Side-chain replacements in a nanobody directed at a solute-binding protein

The target is a solute-binding protein family 3/N-terminal domain-containing protein from Gammaproteobacteria, with the sequence: MILIAGCLRFITQTDQLAYIRKRGCLRIGTPGDYHSLSYFDGDMFSGYDIDIASYLAEQLGVKVEWVLTERQALVSGLYSGQFDIAMGGIPRSVSGQYDVEQTQGYLTFRHVLMVTADNQPRFGRFEQINRPEVKIGVHVGQIYQTLAEQHFPAATIVPFENYLNMPLAVYAGQIDVMMTETPSAQFYQMTESPLIAIRELAQSGPHQFSYLLPLGQQRLLNMVNLILDDIKLKGIERQLMVKHGLHQPFELNAPDSRSV

The binder is a nanobody (VHH) of 123 residues, which starts as: EVQLLESGGGEVQPGGSLRLSCAASGFTFRDSSSSWYRQAPGKQREWVSVIKRDGGTRYAESVKGRFTISRDNAKNTLYLQMSSLRAEDTAVYYCVRLYLYTVGGTEKFDIYWGQGTLVTVKP

Structure prediction before any mutation:
Amino acid sequence: MILIAGCLRFITQTDQLAYIRKRGCLRIGTPGDYHSLSYFDGDMFSGYDIDIASYLAEQLGVKVEWVLTERQALVSGLYSGQFDIAMGGIPRSVSGQYDVEQTQGYLTFRHVLMVTADNQPRFGRFEQINRPEVKIGVHVGQIYQTLAEQHFPAATIVPFENYLNMPLAVYAGQIDVMMTETPSAQFYQMTESPLIAIRELAQSGPHQFSYLLPLGQQRLLNMVNLILDDIKLKGIERQLMVKHGLHQPFELNAPDSRSV
Amino acid sequence: EVQLLESGGGEVQPGGSLRLSCAASGFTFRDSSSSWYRQAPGKQREWVSVIKRDGGTRYAESVKGRFTISRDNAKNTLYLQMSSLRAEDTAVYYCVRLYLYTVGGTEKFDIYWGQGTLVTVKP
């Protein structure tokens, strides 16, 4: 038996929503490695997903509990009952629905390539990126690995388990290009960072994120989706997007903060 | 195990100078880069400067021309020379070492942080 911050871990049952309310807390598994969505500074969680989780807990009349969880352990953590909802910029997909329940989508994103500004001339053409000596950092996961290999079969793909480490590796010149998502790229272009977005992977299409729940937990899913709809109707979604810098469309030619 | 110890922080008047040092100790160095980061109260950590494996340097725009990163390989020490200091430079400054290496055919990326040294620029 594993005890988590005042909440007993339960084996998954037919009515997880009832157990959340009886327990008095909503447990959120999240890696805390995605600026603007779920960021852990070593002490506190912050971000859009964190505020949504707090709002969900408030609407259910319960407290929130954070469970710092590596990305690769999010699905297994749901199955083992370590937390009730997984959050942190998790792509929504048809194939994912076989393993977990996914909420309605939030935040439309695309995949983009980022480099340091001074390296832009080296990577202006596809052929300059698709070379064995070029190291492309990606988020860990088969979806990201496959996407990068399809676009850049000759390049060296380097997976990152902690997403906060990928820009550090680019700054240090240990990888050349990072493949990321438009909310992350927006954050790095809007902060004091040498990173610029040079290319969107348009044929991958637009995507959305979702929150994950244990497979078969339909009452909890229906409740979460109802609250997410209510957030949209009340303008709370827009308020949180503004708070976290997610309200503006992403542009490859975003203003350089240095030129102000 | 790699250990990083920063020193040289303190209080300074606007326009003043400080030199930060970061002594590294450990058993194995190869293919590493060294960086400085800072965190002002109530803000997220931000990148300040890097010296890459090949000796090339980069700086955040806010410090370019005022800060200089350097490294003494014989002493295994990283430096940040700060000049023309401003109130917005007040922060805890962290020394960082970055490794990309391979284990069993899989590439890994490790990052080591120092404990930080406080720099206060009086308003």

The site comprises helical residues of the target, including N165, L168, A169, Y171 and A172, the strand residues K135 and V158 to F160, and loop residues such as E161, Q174, I175 and E192. Numbering runs sequentially along each chain and follows no antibody scheme. All structures and outcomes described here are computational predictions, not experimental findings. Each mutant is made from, and compared with, the best design so far, called the current lead.

1. The first mutant combines D31N in CDR1 with L100S in CDR3. The starting design cannot be placed reliably on the target, so neither original residue has assignable contacts. Predicted affinity is far higher, and the mutant becomes the current lead. S100 forms a hydrogen bond to target Q174, while N31 makes no lasting contact. Either the new polar interaction or the removal of a negative charge may help, but their contributions cannot be separated.

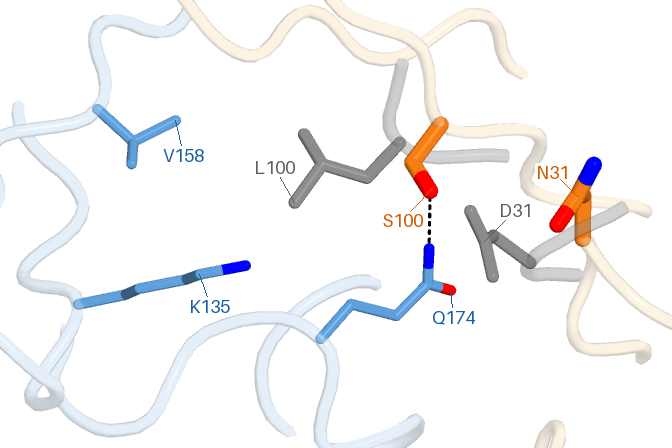
L100S and D31N near target K135, V158 and Q174, with old side chains in gray, new ones in orange and target residues in blue. Throughout, dashed lines are the polar contacts of just the one model drawn; the text counts only contacts that most of the models share.

2. R53S in CDR2 is paired with L98Y in CDR3. In the current lead, R53 rests against target Q174, and L98 against L168, A169 and Q174. The mutant ranks far lower and is set aside. It has no dependable binding geometry from which to read new contacts. Tyrosine may be too bulky to lie against the helix, although shortening residue 53 could also contribute.

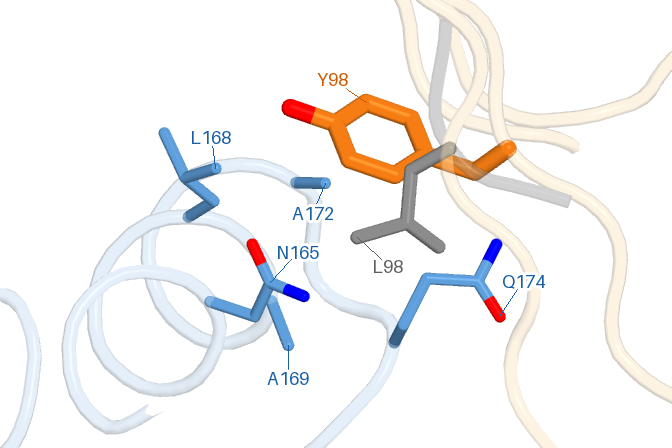
L98Y with target N165, L168, A169, A172 and Q174.

3. K52H in CDR2 accompanies L98S. K52 lies against target A172, near the L168, A169 and Q174 surface covered by the binder's L98. The calculation strongly disfavors the pair, and neither replacement is kept. The nanobody's position becomes uncertain. Serine would leave a largely nonpolar patch poorly covered, and histidine may not reproduce the reach of lysine; either could account for the loss.

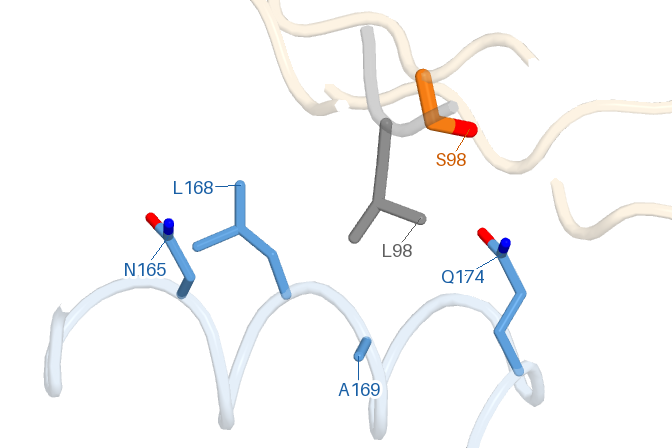
L98S, laid onto the earlier design's pose, with target N165, L168, A169 and Q174.

4. T106S and E107N alter adjacent CDR3 residues. T106 has no persistent partner at this stage, whereas E107 forms a salt bridge with target K135. The predicted effect is strongly negative, so the current lead stands. No reliable complex emerges. Loss of the salt bridge is a plausible cause, since asparagine is neutral and shorter than glutamate, but a contribution from T106S cannot be excluded.

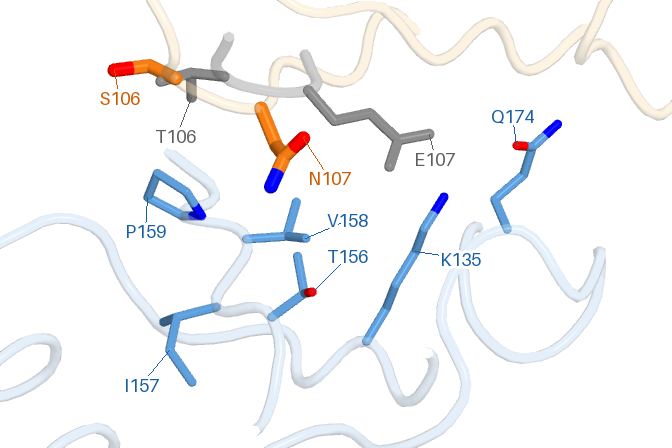
E107N and T106S with target K135, T156 to P159, and Q174.

5. R53H alone exchanges the CDR2 arginine that leans on target Q174 for a shorter, largely neutral ring. This mutant ranks lower and is not retained. H53 keeps no steady hold on the target, and the binder's framework residue E46 now sits near the like-charged target E192. Both the lost packing and this repulsion may contribute.

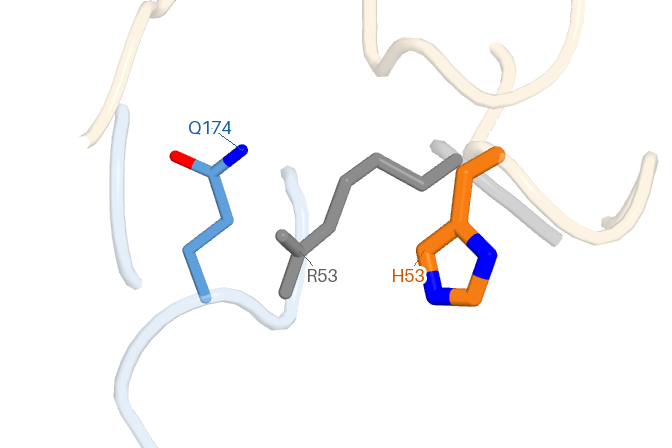
R53H beside target Q174.

6. S100R and I111A are made together in CDR3. S100 is hydrogen-bonded to target Q174, and I111 sits against N165 and L168. The mutant is favored by the calculation, and both replacements pass into the current lead. The local changes do not explain this, because R100 approaches the positive charge of target K135 and A111 only grazes N165 and L168. Elsewhere, binder K108 gains a salt bridge with target E161, the F109 backbone a hydrogen bond to target N165, and R45 a hydrogen bond to the backbone of target D41, while S33 leaves target A172. A resettling of the binder may outweigh the local costs.

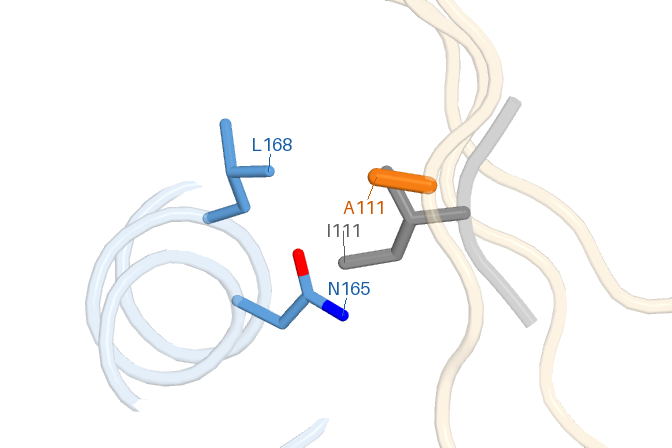
I111A with target N165 and L168.

7. R53I places a branched hydrophobic residue in CDR2, where the arginine no longer contacts the target consistently. Predicted affinity is higher, and the replacement is carried forward. I53 lies against target Q174, although binder R45, V50 and S62 lose their respective contacts with target D41, Y171 and E192. A compact nonpolar side chain probably meets the methylene groups of the glutamine more steadily than a flexible arginine does.

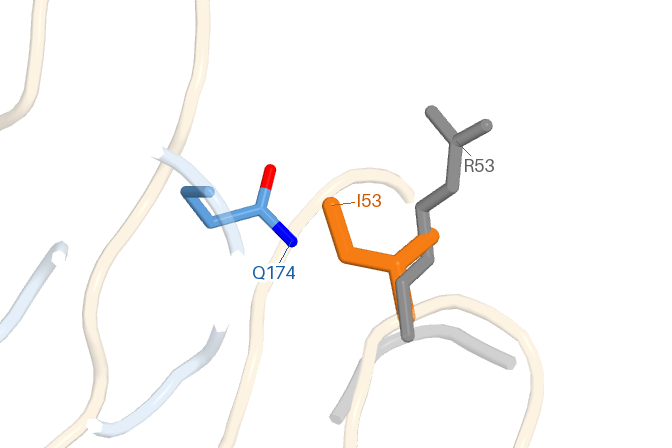
R53I beside target Q174.

8. T106I makes a CDR3 residue larger and more hydrophobic; the threonine now rests on target P159. The ranking is essentially unchanged, and T106 stays. Isoleucine meets the same proline, which suggests that either branched side chain serves and that extra hydrophobicity adds little here.

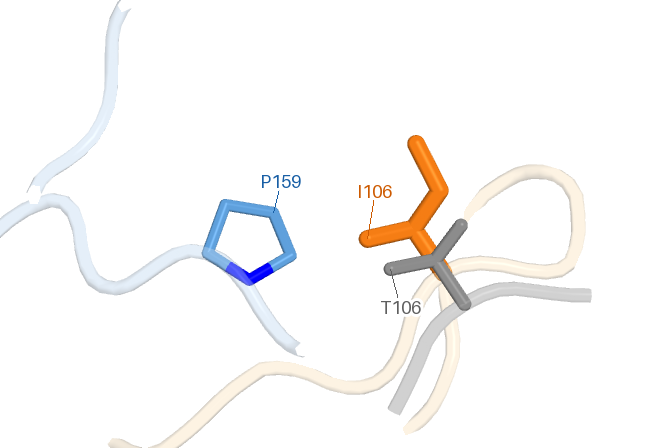
T106I beside target P159.

9. F109Y is combined with A111I, which restores the original isoleucine in CDR3. F109 nestles among target V158, F160, Q174 and I175, with its backbone hydrogen-bonded to N165, while A111 only brushes N165 and L168. The pair ranks far lower and is dropped. The binder can no longer be positioned with confidence. A tyrosine hydroxyl may be hard to bury in this mostly nonpolar patch, or isoleucine may disturb the present arrangement of the loop.

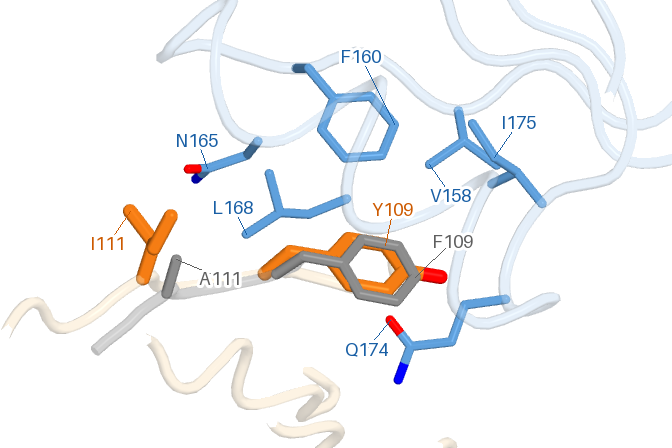
F109Y and A111I with target V158, F160, N165, L168, Q174 and I175.

10. I53D in CDR2 is made alongside R100L in CDR3. I53 lies against target Q174, and R100 now hydrogen-bonds to that glutamine while remaining near target K135. The predicted effect is negative, leaving the current lead in place. D53 finds no stable partner, and L100 only skims K135 and Q174. Binder E107 loses its salt bridge to K135, and F109 takes over from L98 against target A169. Aspartate seems a poor substitute for nonpolar packing, but this mutant alone cannot apportion the loss.

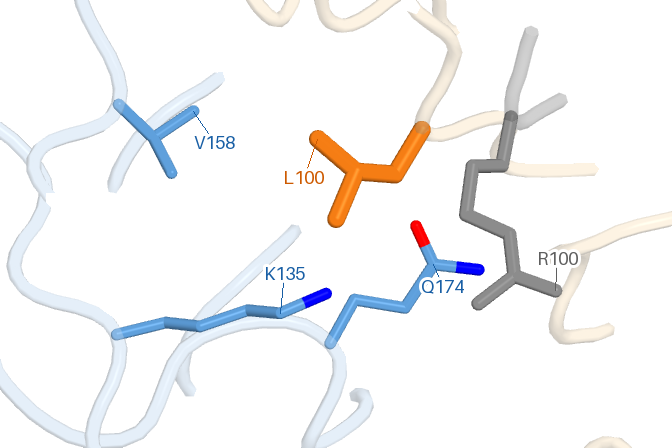
R100L with target K135, V158 and Q174.

11. R100L is next made by itself, removing both the arginine's hydrogen bond to target Q174 and its charge near K135. Predicted affinity is about the same, and the current lead keeps R100. L100 makes only glancing contact with Q174. Binder Q39 and R45 gain hydrogen bonds to target D41, V50 meets target Y171, and E46 is no longer close to target E192. Gains and losses appear to cancel, which points to I53D as the damaging replacement in the preceding mutant.

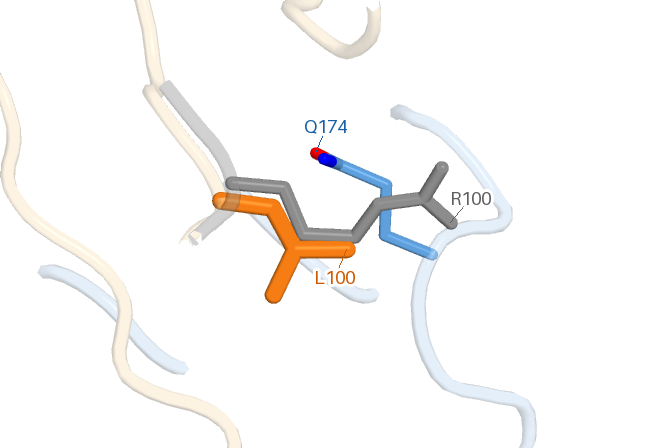
R100L beside target Q174.

12. V96W introduces a large aromatic residue at the base of CDR3, where valine just reaches target L168. The mutant is strongly disfavored by the calculation and is discarded. No trustworthy placement is obtained. The likely explanation is steric: a light contact need not mean that there is room for an indole ring.

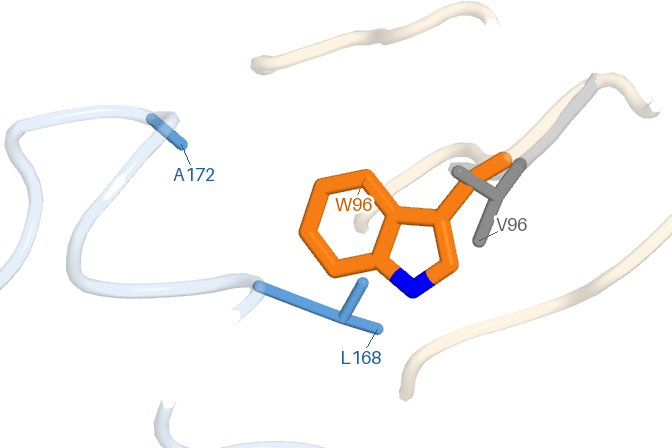
V96W, laid onto the earlier design's pose, with target L168 and A172.

13. R100S returns serine to the CDR3 position where arginine bonds to target Q174 and lies close to K135. It ranks higher and becomes the current lead. S100 touches Q174 only lightly, without its earlier hydrogen bond, and binder F109 extends its packing to target A169. Relief of repulsion is unlikely to be the whole reason, since leucine also removes the charge and brings no gain. A small polar residue may let the loop settle better. The result also suggests, without proving, that I111A supplies the benefit in mutant 6.

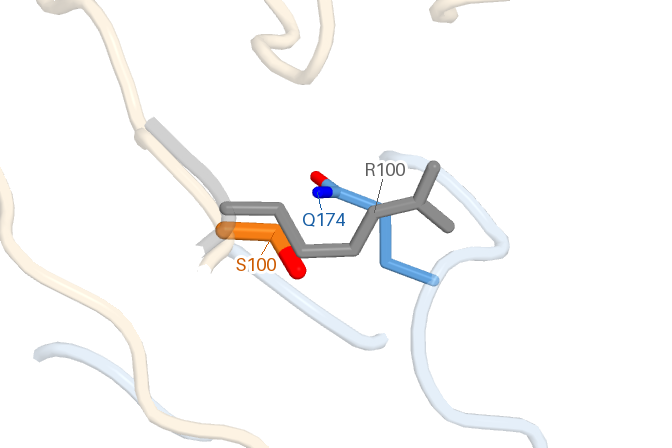
R100S beside target Q174.

14. N31Y in CDR1 and E107W in CDR3 both introduce aromatic side chains. N31 has marginal contact with target Q174, and E107 is paired with target K135. Predicted affinity is far lower, and neither replacement is adopted. Y31 has no regular contact with the target, while W107 lies on V158 and cannot form the salt bridge. As in mutant 4, the lost charge pair is a likely cause, though again a second replacement prevents firm attribution.

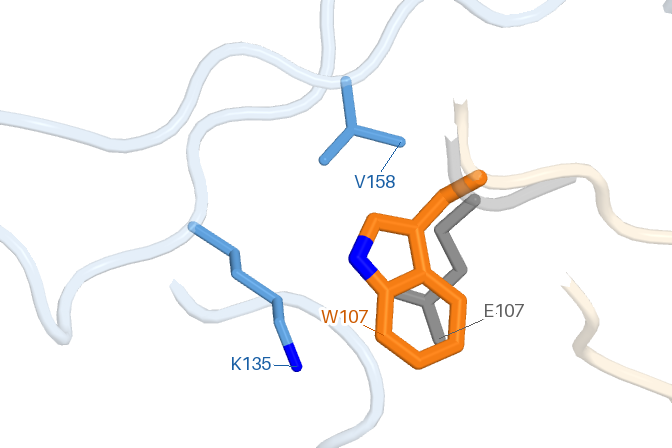
E107W with target K135 and V158.

15. L98F enlarges the CDR3 leucine that now covers target N165, L168 and A169. The predicted effect is large and negative, so leucine remains. F98 contacts L168, A169, A172 and Q174, but binder I53 loses its contact with Q174, and F109 its contact with A169. The ring appears to compete with its neighbors for the same surface. Together with the tyrosine and serine mutants, this suggests that the position needs a nonpolar side chain of intermediate size.

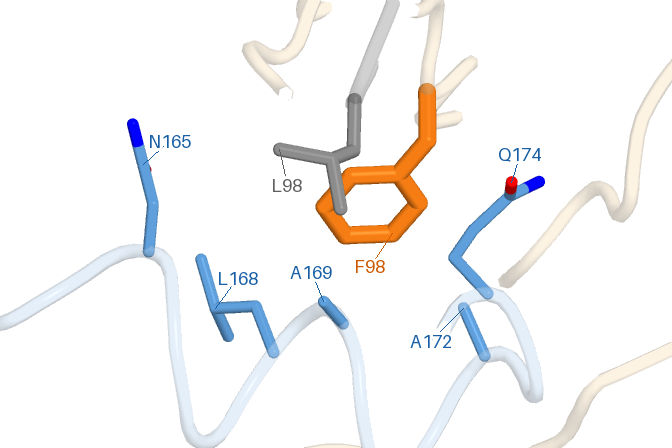
L98F with target N165, L168, A169, A172 and Q174.

The best design overall is mutant 13, which carries D31N, R53I, L100S and I111A. It ranks far higher than the start and has a confidently predicted interface. Its sequence is: EVQLLESGGGEVQPGGSLRLSCAASGFTFRNSSSSWYRQAPGKQREWVSVIKIDGGTRYAESVKGRFTISRDNAKNTLYLQMSSLRAEDTAVYYCVRLYSYTVGGTEKFDAYWGQGTLVTVKP

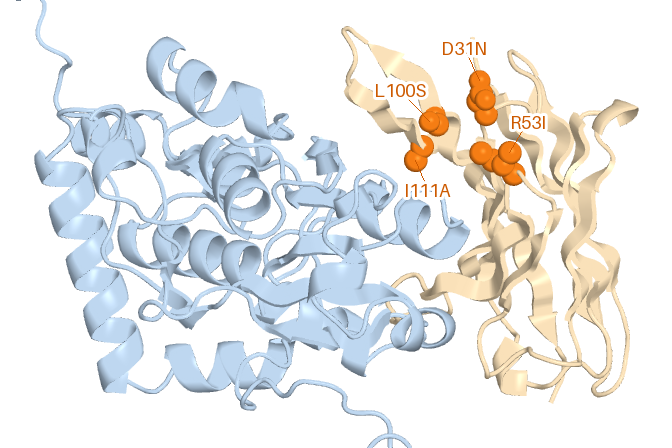
The whole final complex, with the target in pale blue, the binder in pale orange and the side chains that differ from the start as orange spheres.

The predictions favor a binder whose CDR3 covers the target's nonpolar surface with closely fitted side chains: L98 against the helix at N165, L168 and A169, and F109 among V158, F160, A169, Q174 and I175. Complementary charges surround this core, with binder E107, K108 and R58 pairing with target K135, E161 and D118, respectively. Target Q174 receives nonpolar packing from I53 and a hydrogen bond from S33. Binder Y37, W47, V50 and K52 extend the contact along target L168, Y171 and A172. Of these binder positions, only 53 and 98 are tested by single replacements, so the other roles rest on paired replacements or modelled contacts.

The calculations also favor serine at binder position 100 and probably alanine at 111, and accept either threonine or isoleucine at 106. They disfavor aromatic bulk at 96 and 98, histidine or aspartate at 53 and, less certainly, a hydroxyl on the ring at 109 or loss of the negative charge at 107.